# Tuning a nanobody against an anti-anti-sigma factor

A glutamate sits in a loop of this target, an anti-anti-sigma factor from Streptomycetaceae, offering both a negative charge and a short carbon stalk to pack against. Beside it lies a largely hydrophobic helical surface. Our binder is a nanobody that spans the two.

Target: MDAPYSFTCTAEVGDDGILALRPRGDIDIAARSVLTHAQLALRPGLRGVHLDFDAVPFMDTTVLRFLSSLHARCSAFAVPLRITGLRPQHHRLLTLAEYRLPTT

Starting nanobody: EVQLVESGGGLVQAGGSLGLSCSASGLIDDFNIMGWYRQAPGKQREFVARIGFFGVTNYADTVKGRFTISRDNAKNTVYLQMNSLKPEDTAVYYCSSRTLSGRRYWGQGTLVTVSS

Co-folded model of the target and the binder:
Amino acid sequence: MDAPYSFTCTAEVGDDGILALRPRGDIDIAARSVLTHAQLALRPGLRGVHLDFDAVPFMDTTVLRFLSSLHARCSAFAVPLRITGLRPQHHRLLTLAEYRLPTT
Amino acid sequence: EVQLVESGGGLVQAGGSLGLSCSASGLIDDFNIMGWYRQAPGKQREFVARIGFFGVTNYADTVKGRFTISRDNAKNTVYLQMNSLKPEDTAVYYCSSRTLSGRRYWGQGTLVTVSS
Repeated sequence: MDAPYSFTCTAEVGDDGILALRPRGDIDIAARSVLTHAQLALRPGLRGVHLDFDAVPFMDTTVLRFLSSLHARCSAFAVPLRITGLRPQHHRLLTLAEYRLPTT
Repeated sequence: EVQLVESGGGLVQAGGSLGLSCSASGLIDDFNIMGWYRQAPGKQREFVARIGFFGVTNYADTVKGRFTISRDNAKNTVYLQMNSLKPEDTAVYYCSSRTLSGRRYWGQGTLVTVSS
């Protein structure tokens, strides 16, 4: 049985060609390597990337480096990025950092 | 320790162009808002331009349309492209970095002289 507080992130490409990234648990410094590894599924030819934060109760500034890298890779591969599942705490952090969510 | 090092200053004729850059060290883990301020002799330091980690920009009204700020996060470097320069743009230009917690750091300044 996995520890109840471990951080994970699934990375799956659906039949629609969308890479779904689903982090689960708090995003802090301990999540960095898992998030970096999950990004390796991103490649040219995907129809899009969907990052869903629904299972993330809390995030600190660790998420900002991840978002910066993900945005750069999506741009380099011309793959659209969609972000959903943000909570009020997430919005406060992203607003403070002046991060603009991608349009739907 | 945090260090900001400006470069690119110099003498340029009115109507000319000049590019400044500022390299930051010691800020790798901070998501900073970087920018430029300037101070002419006998005047207070004034805001010129800023750019957030994710690229949101703001400009002083006096430079809009003439100056462009940009950044390269991989190099922790911010740039200021100055076009259509005027003698009133003559100043020491200072790079600035502000962390998300509000702490601000300054560079040593680089002199820009615009001759008429």

All structures and binding outcomes here are computed, and none has been measured. Numbering is sequential along each chain rather than by an antibody scheme, so the target's glutamate is Glu98. Each step changes the best design so far, called the reference, and is compared with it.

## Step 1: I33V

The binder's Ile33, in CDR1, rests against target Glu98. Honestly, the I33V mutant looks like a step backward in predicted binding. It yields no reliable pose, so we can only infer that the methyl group valine lacks helps fill the interface.

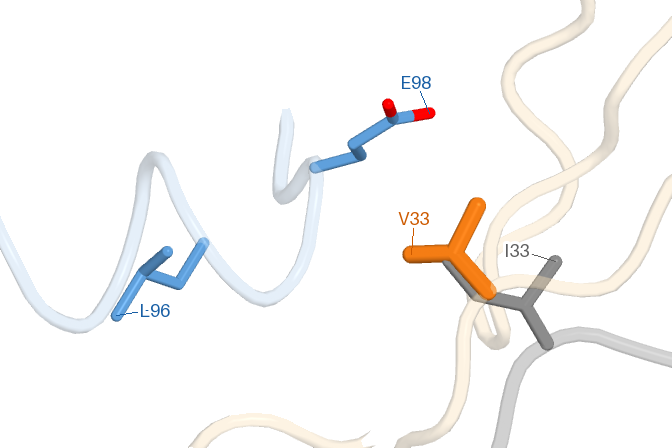
I33V near target Leu96 and Glu98, with the old side chain gray, the new one orange and target residues blue, as in all the close-ups. Throughout, dashed lines are the polar contacts of just the one model drawn; a bond that most other predictions lack is treated as absent in the text.

## Step 2: F53H

The binder's Phe53, in CDR2, lies against Ser68 on a target helix. The F53H variant is predicted to be a better binder and becomes the reference. Histidine keeps the packing and adds a hydrogen bond to Ser68, so a polar ring probably suits this hydroxyl better. Elsewhere, binder Arg98 gains a salt bridge with target Glu98, while binder Phe31 and Leu100 lose touch with target Thr61 and Leu96, respectively.

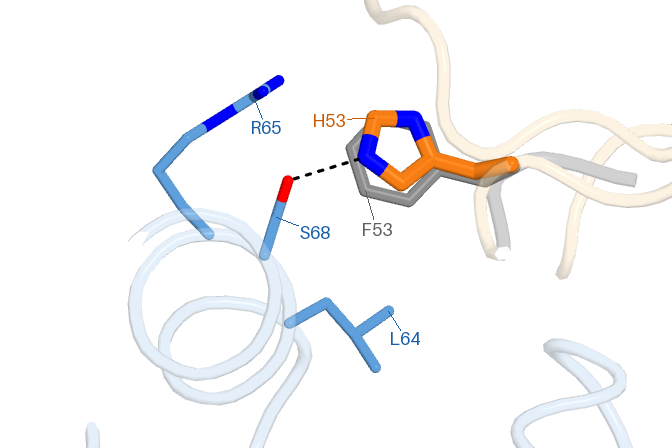
F53H with target Leu64, Arg65 and Ser68.

## Step 3: I33V with His53 in place

In the new reference, binder Ile33 still leans on target Glu98. With I33V introduced, the predicted affinity falls. Valine keeps that contact, and binder Leu100 even picks up target Thr61 and Leu96. The contacts do not explain the loss, though a looser fit is plausible.

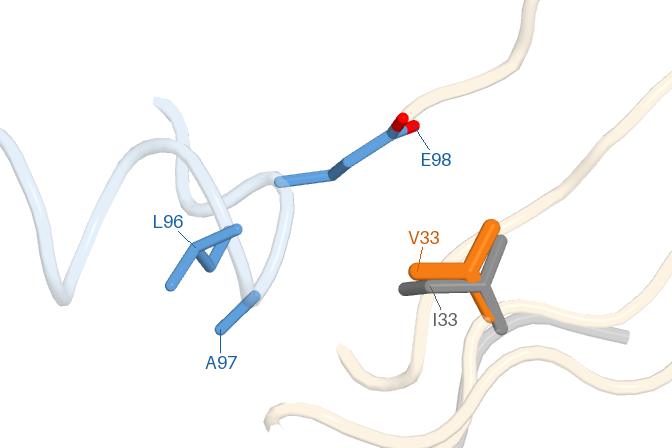
I33V with target Leu96, Ala97 and Glu98.

## Step 4: R50W and H53T

In the binder's CDR2, Arg50 packs against target Glu98 and forms a salt bridge with it, while His53 touches and hydrogen-bonds to target Ser68. The R50W/H53T variant probably binds far less strongly, according to the model. No dependable pose emerges. Tryptophan removes a positive charge and threonine has less reach than histidine, but we cannot divide the blame.

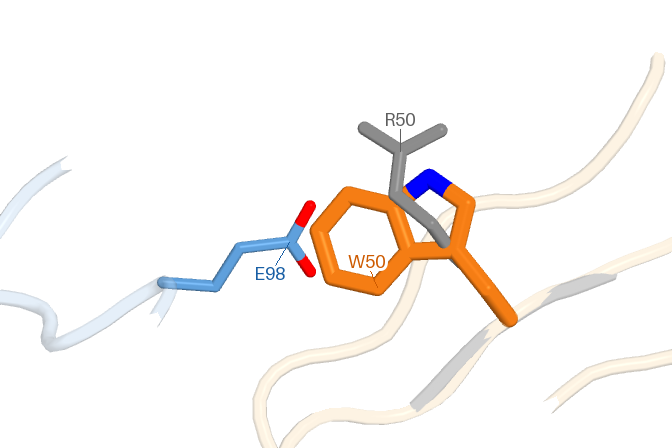
R50W beside target Glu98, with the variant laid onto the reference pose.

## Step 5: I33T

Binder Ile33 meets target Glu98 with a purely nonpolar side chain. The I33T mutant looks like a large step backward in predicted binding. The model cannot place it with confidence. Threonine is as short as valine and more polar, which suggests that this position needs both length and hydrophobicity.

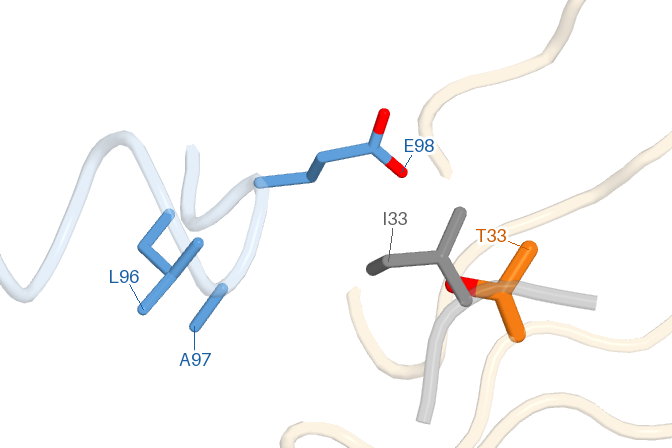
I33T with target Leu96, Ala97 and Glu98.

## Step 6: V56G

The binder's Val56, in CDR2, packs against Arg100 in the target loop. The V56G variant is predicted to be a worse binder than the reference. Glycine only grazes target Glu98 and Arg100, although binder Leu100 regains target Leu96. A side chain seems necessary to engage Arg100, and glycine may also loosen CDR2.

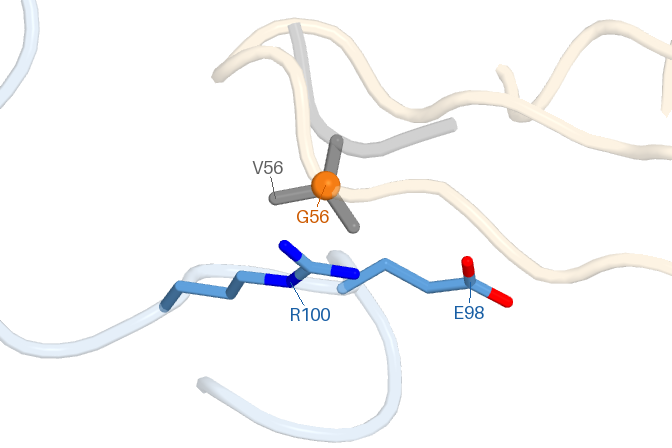
V56G with target Glu98 and Arg100.

## Step 7: R98N

The binder's Arg98, in CDR3, forms a salt bridge with the target's Glu98. With R98N introduced, the computed affinity falls sharply. No trustworthy pose remains. Asparagine is short and neutral, so the likely cost is the lost charge pairing.

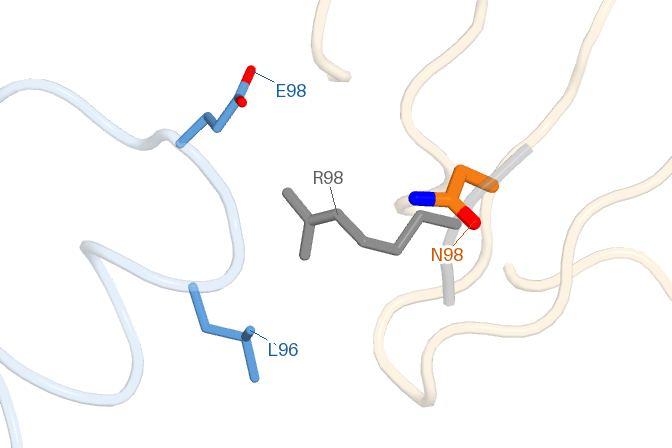
Binder R98N with target Leu96 and Glu98.

## Step 8: F31L

The binder's Phe31, in CDR1, covers target Leu64 and Arg65. The F31L variant is expected to bind much less strongly. Leucine holds only Leu64, and the salt bridge from binder Arg98 to target Glu98 disappears too. The broad ring may be needed to span both helix residues and seat the binder.

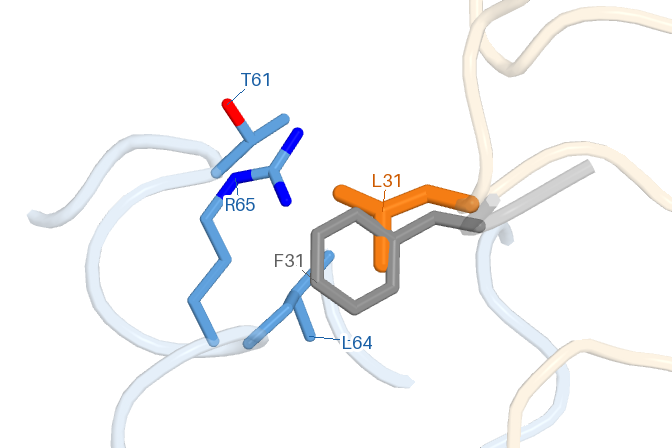
F31L with target Thr61, Leu64 and Arg65.

## Step 9: L100E

The binder's Leu100, in CDR3, sits against target Ala97. Honestly, the L100E mutant looks like a major setback in predicted binding. Its pose is unresolved. A carboxylate would probably be costly to bury on this nonpolar patch, and target Glu98 might repel it.

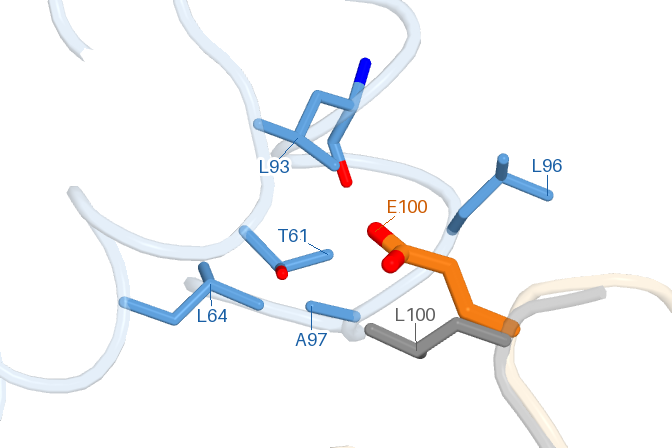
L100E laid onto the reference pose, with target Thr61, Leu64, Leu93, Leu96 and Ala97.

## Step 10: L100A

Here alanine replaces the same binder leucine next to target Ala97. The L100A variant looks, in the model, like a far worse binder than the reference. It too lacks a credible pose. Removing bulk without adding charge is enough to do harm, suggesting that leucine fills a space alanine cannot.

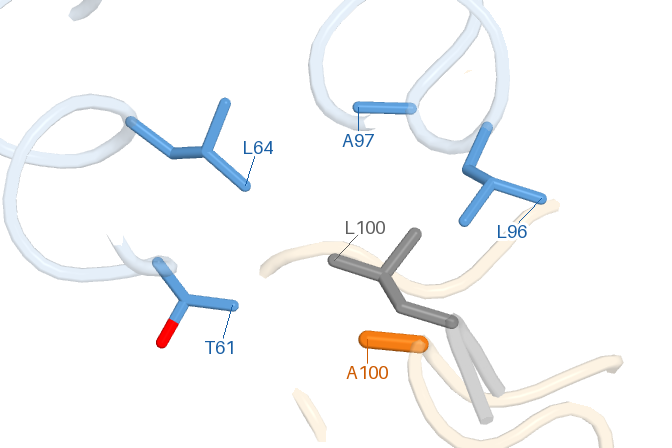
L100A laid onto the reference pose, with target Thr61, Leu64, Leu96 and Ala97.

## Step 11: L100W

Tryptophan now takes the place of binder Leu100, the neighbour of target Ala97. With L100W introduced, the predicted affinity drops. The binder adopts a different pose, with tryptophan against target Leu64, Leu67 and His71. The large ring may not fit the original space, and the alternative arrangement does not compensate.

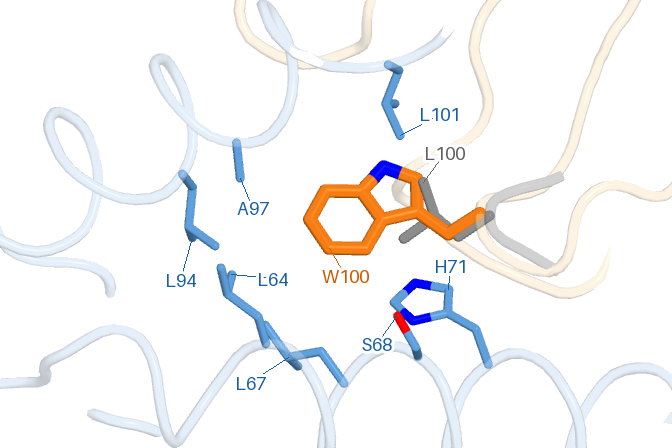
L100W with the reference binder laid onto the new pose, among target residues including Leu64, Leu67, His71 and Ala97.

## Step 12: R50K

Binder Arg50 provides packing and a salt bridge to target Glu98. By prediction, the R50K variant probably binds about as strongly. Lysine preserves both interactions, so a long, positive side chain seems sufficient. With no clear gain, the reference keeps arginine.

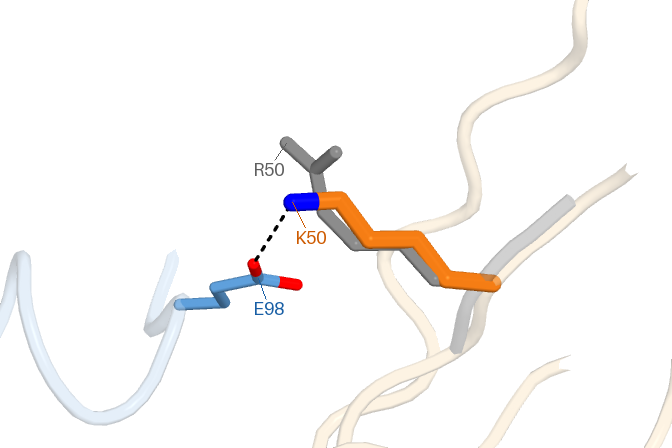
R50K beside target Glu98.

## Step 13: G52S

The binder's Gly52, in CDR2, scarcely reaches target Glu98. The G52S mutant looks like an improvement in predicted binding and becomes the reference. Serine packs against Glu98 and hydrogen-bonds to its backbone, while binder Phe54 loses target Leu67. A small hydroxyl-bearing side chain apparently puts a gap beside the loop to use.

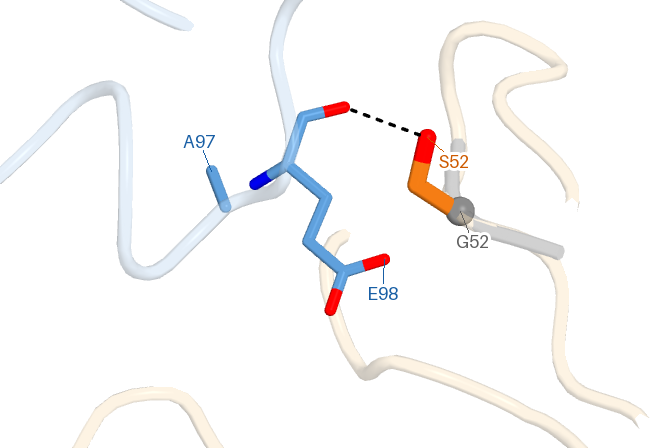
G52S with target Ala97 and Glu98.

## Step 14: V56N and G102L

Binder Val56 rests on target Arg100, and binder Gly102, in CDR3, makes no consistent contact. The V56N/G102L variant is predicted to be a better binder, and both changes carry forward. Asn56 hydrogen-bonds to target Arg100, and Leu102 packs against target Leu96. Binder Phe54 also recovers target Leu67, and binder Arg98 gains a hydrogen bond to the backbone of target Leu96. Each new side chain matches its partner's chemistry, but neither is tested alone, so the credit belongs to the pair.

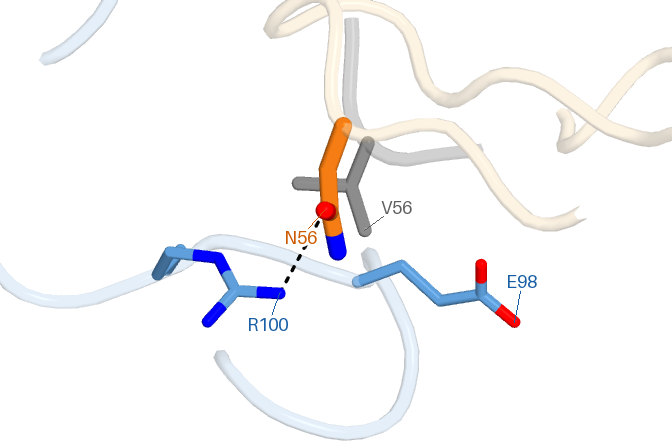
V56N with target Glu98 and Arg100.

## Step 15: F31I

Binder Phe31 still lies across target Leu64 and Arg65. With F31I introduced, the modelled affinity falls steeply. Isoleucine keeps only Leu64, and binder Ile33 loses a contact with target Ala97. As with leucine, hydrophobicity alone seems a poor substitute for the ring's reach to Arg65.

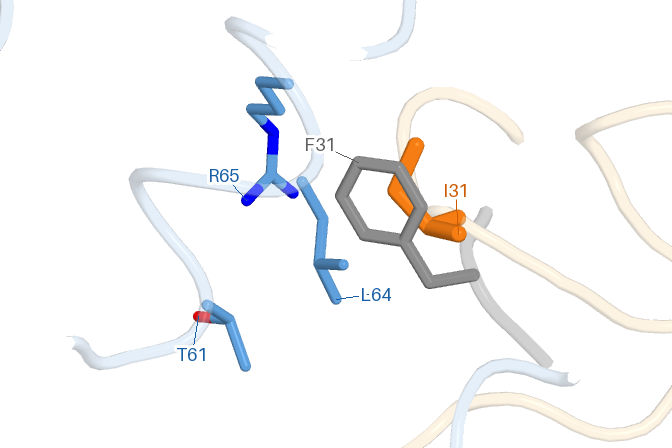
F31I with target Thr61, Leu64 and Arg65.

## Step 16: S52R and L100F

Binder Ser52 touches target Glu98 and hydrogen-bonds to its backbone, while binder Leu100 packs against target Leu96 and Ala97. The S52R/L100F variant is predicted to bind far less strongly. No convincing pose is found. Both replacements are larger and could crowd the interface, but either or both might be responsible.

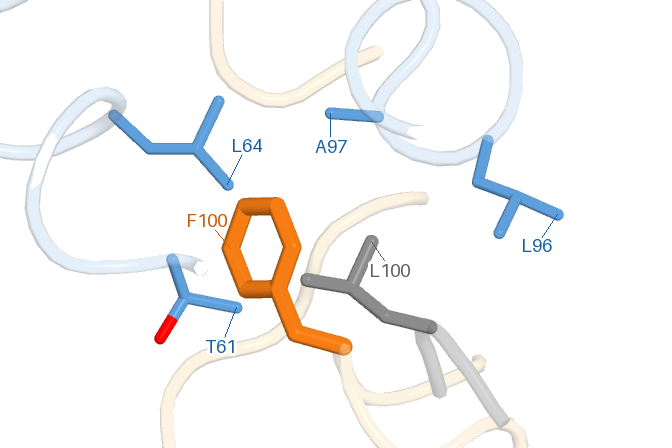
L100F laid onto the reference pose, with target Thr61, Leu64, Leu96 and Ala97.

## The final design

The best design comes from step 14 and carries G52S, F53H, V56N and G102L. It is predicted to bind far better than the starting nanobody, with a confidently modelled interface.

Final nanobody: EVQLVESGGGLVQAGGSLGLSCSASGLIDDFNIMGWYRQAPGKQREFVARISHFGNTNYADTVKGRFTISRDNAKNTVYLQMNSLKPEDTAVYYCSSRTLSLRRYWGQGTLVTVSS

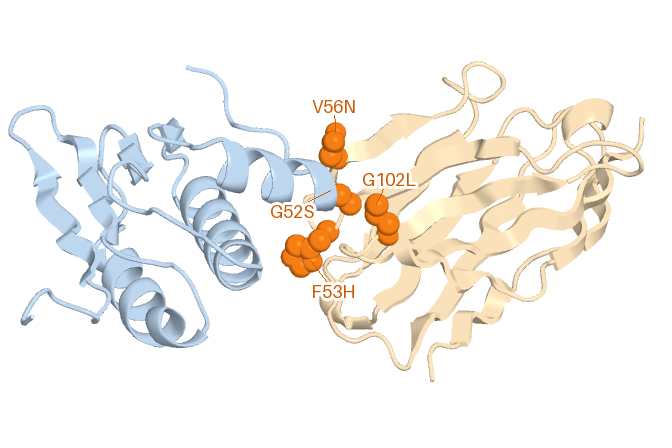
The final complex, with the target pale blue, the binder pale orange and side chains that differ from the start as orange spheres.

## What this target wants

Around target Glu98, the predictions favor long, positive side chains at binder positions 50 (arginine or lysine) and 98 (arginine). They also favor isoleucine at binder position 33 for packing and a small serine at 52 to reach the loop's backbone.

Along the target helix, they favor binder Phe31 across Leu64 and Arg65, and binder His53 as a polar partner for Ser68. Binder Phe54 covers target Leu64, Leu67, Ser68 and Tyr99, and binder Asp30 forms a salt bridge with target Arg65, though neither is varied here. The target's Leu96 and Ala97 suit a medium-sized hydrophobic side chain, binder Leu100. Binder Leu102 against target Leu96 and binder Asn56 against target Arg100 are favored as a pair.

On the binder, the predictions argue against replacing the ring at 31 with an aliphatic side chain, shortening 33, removing the side chain at 56 or neutralizing 98. At 100, they disfavor a negative charge and side chains much smaller or larger than leucine.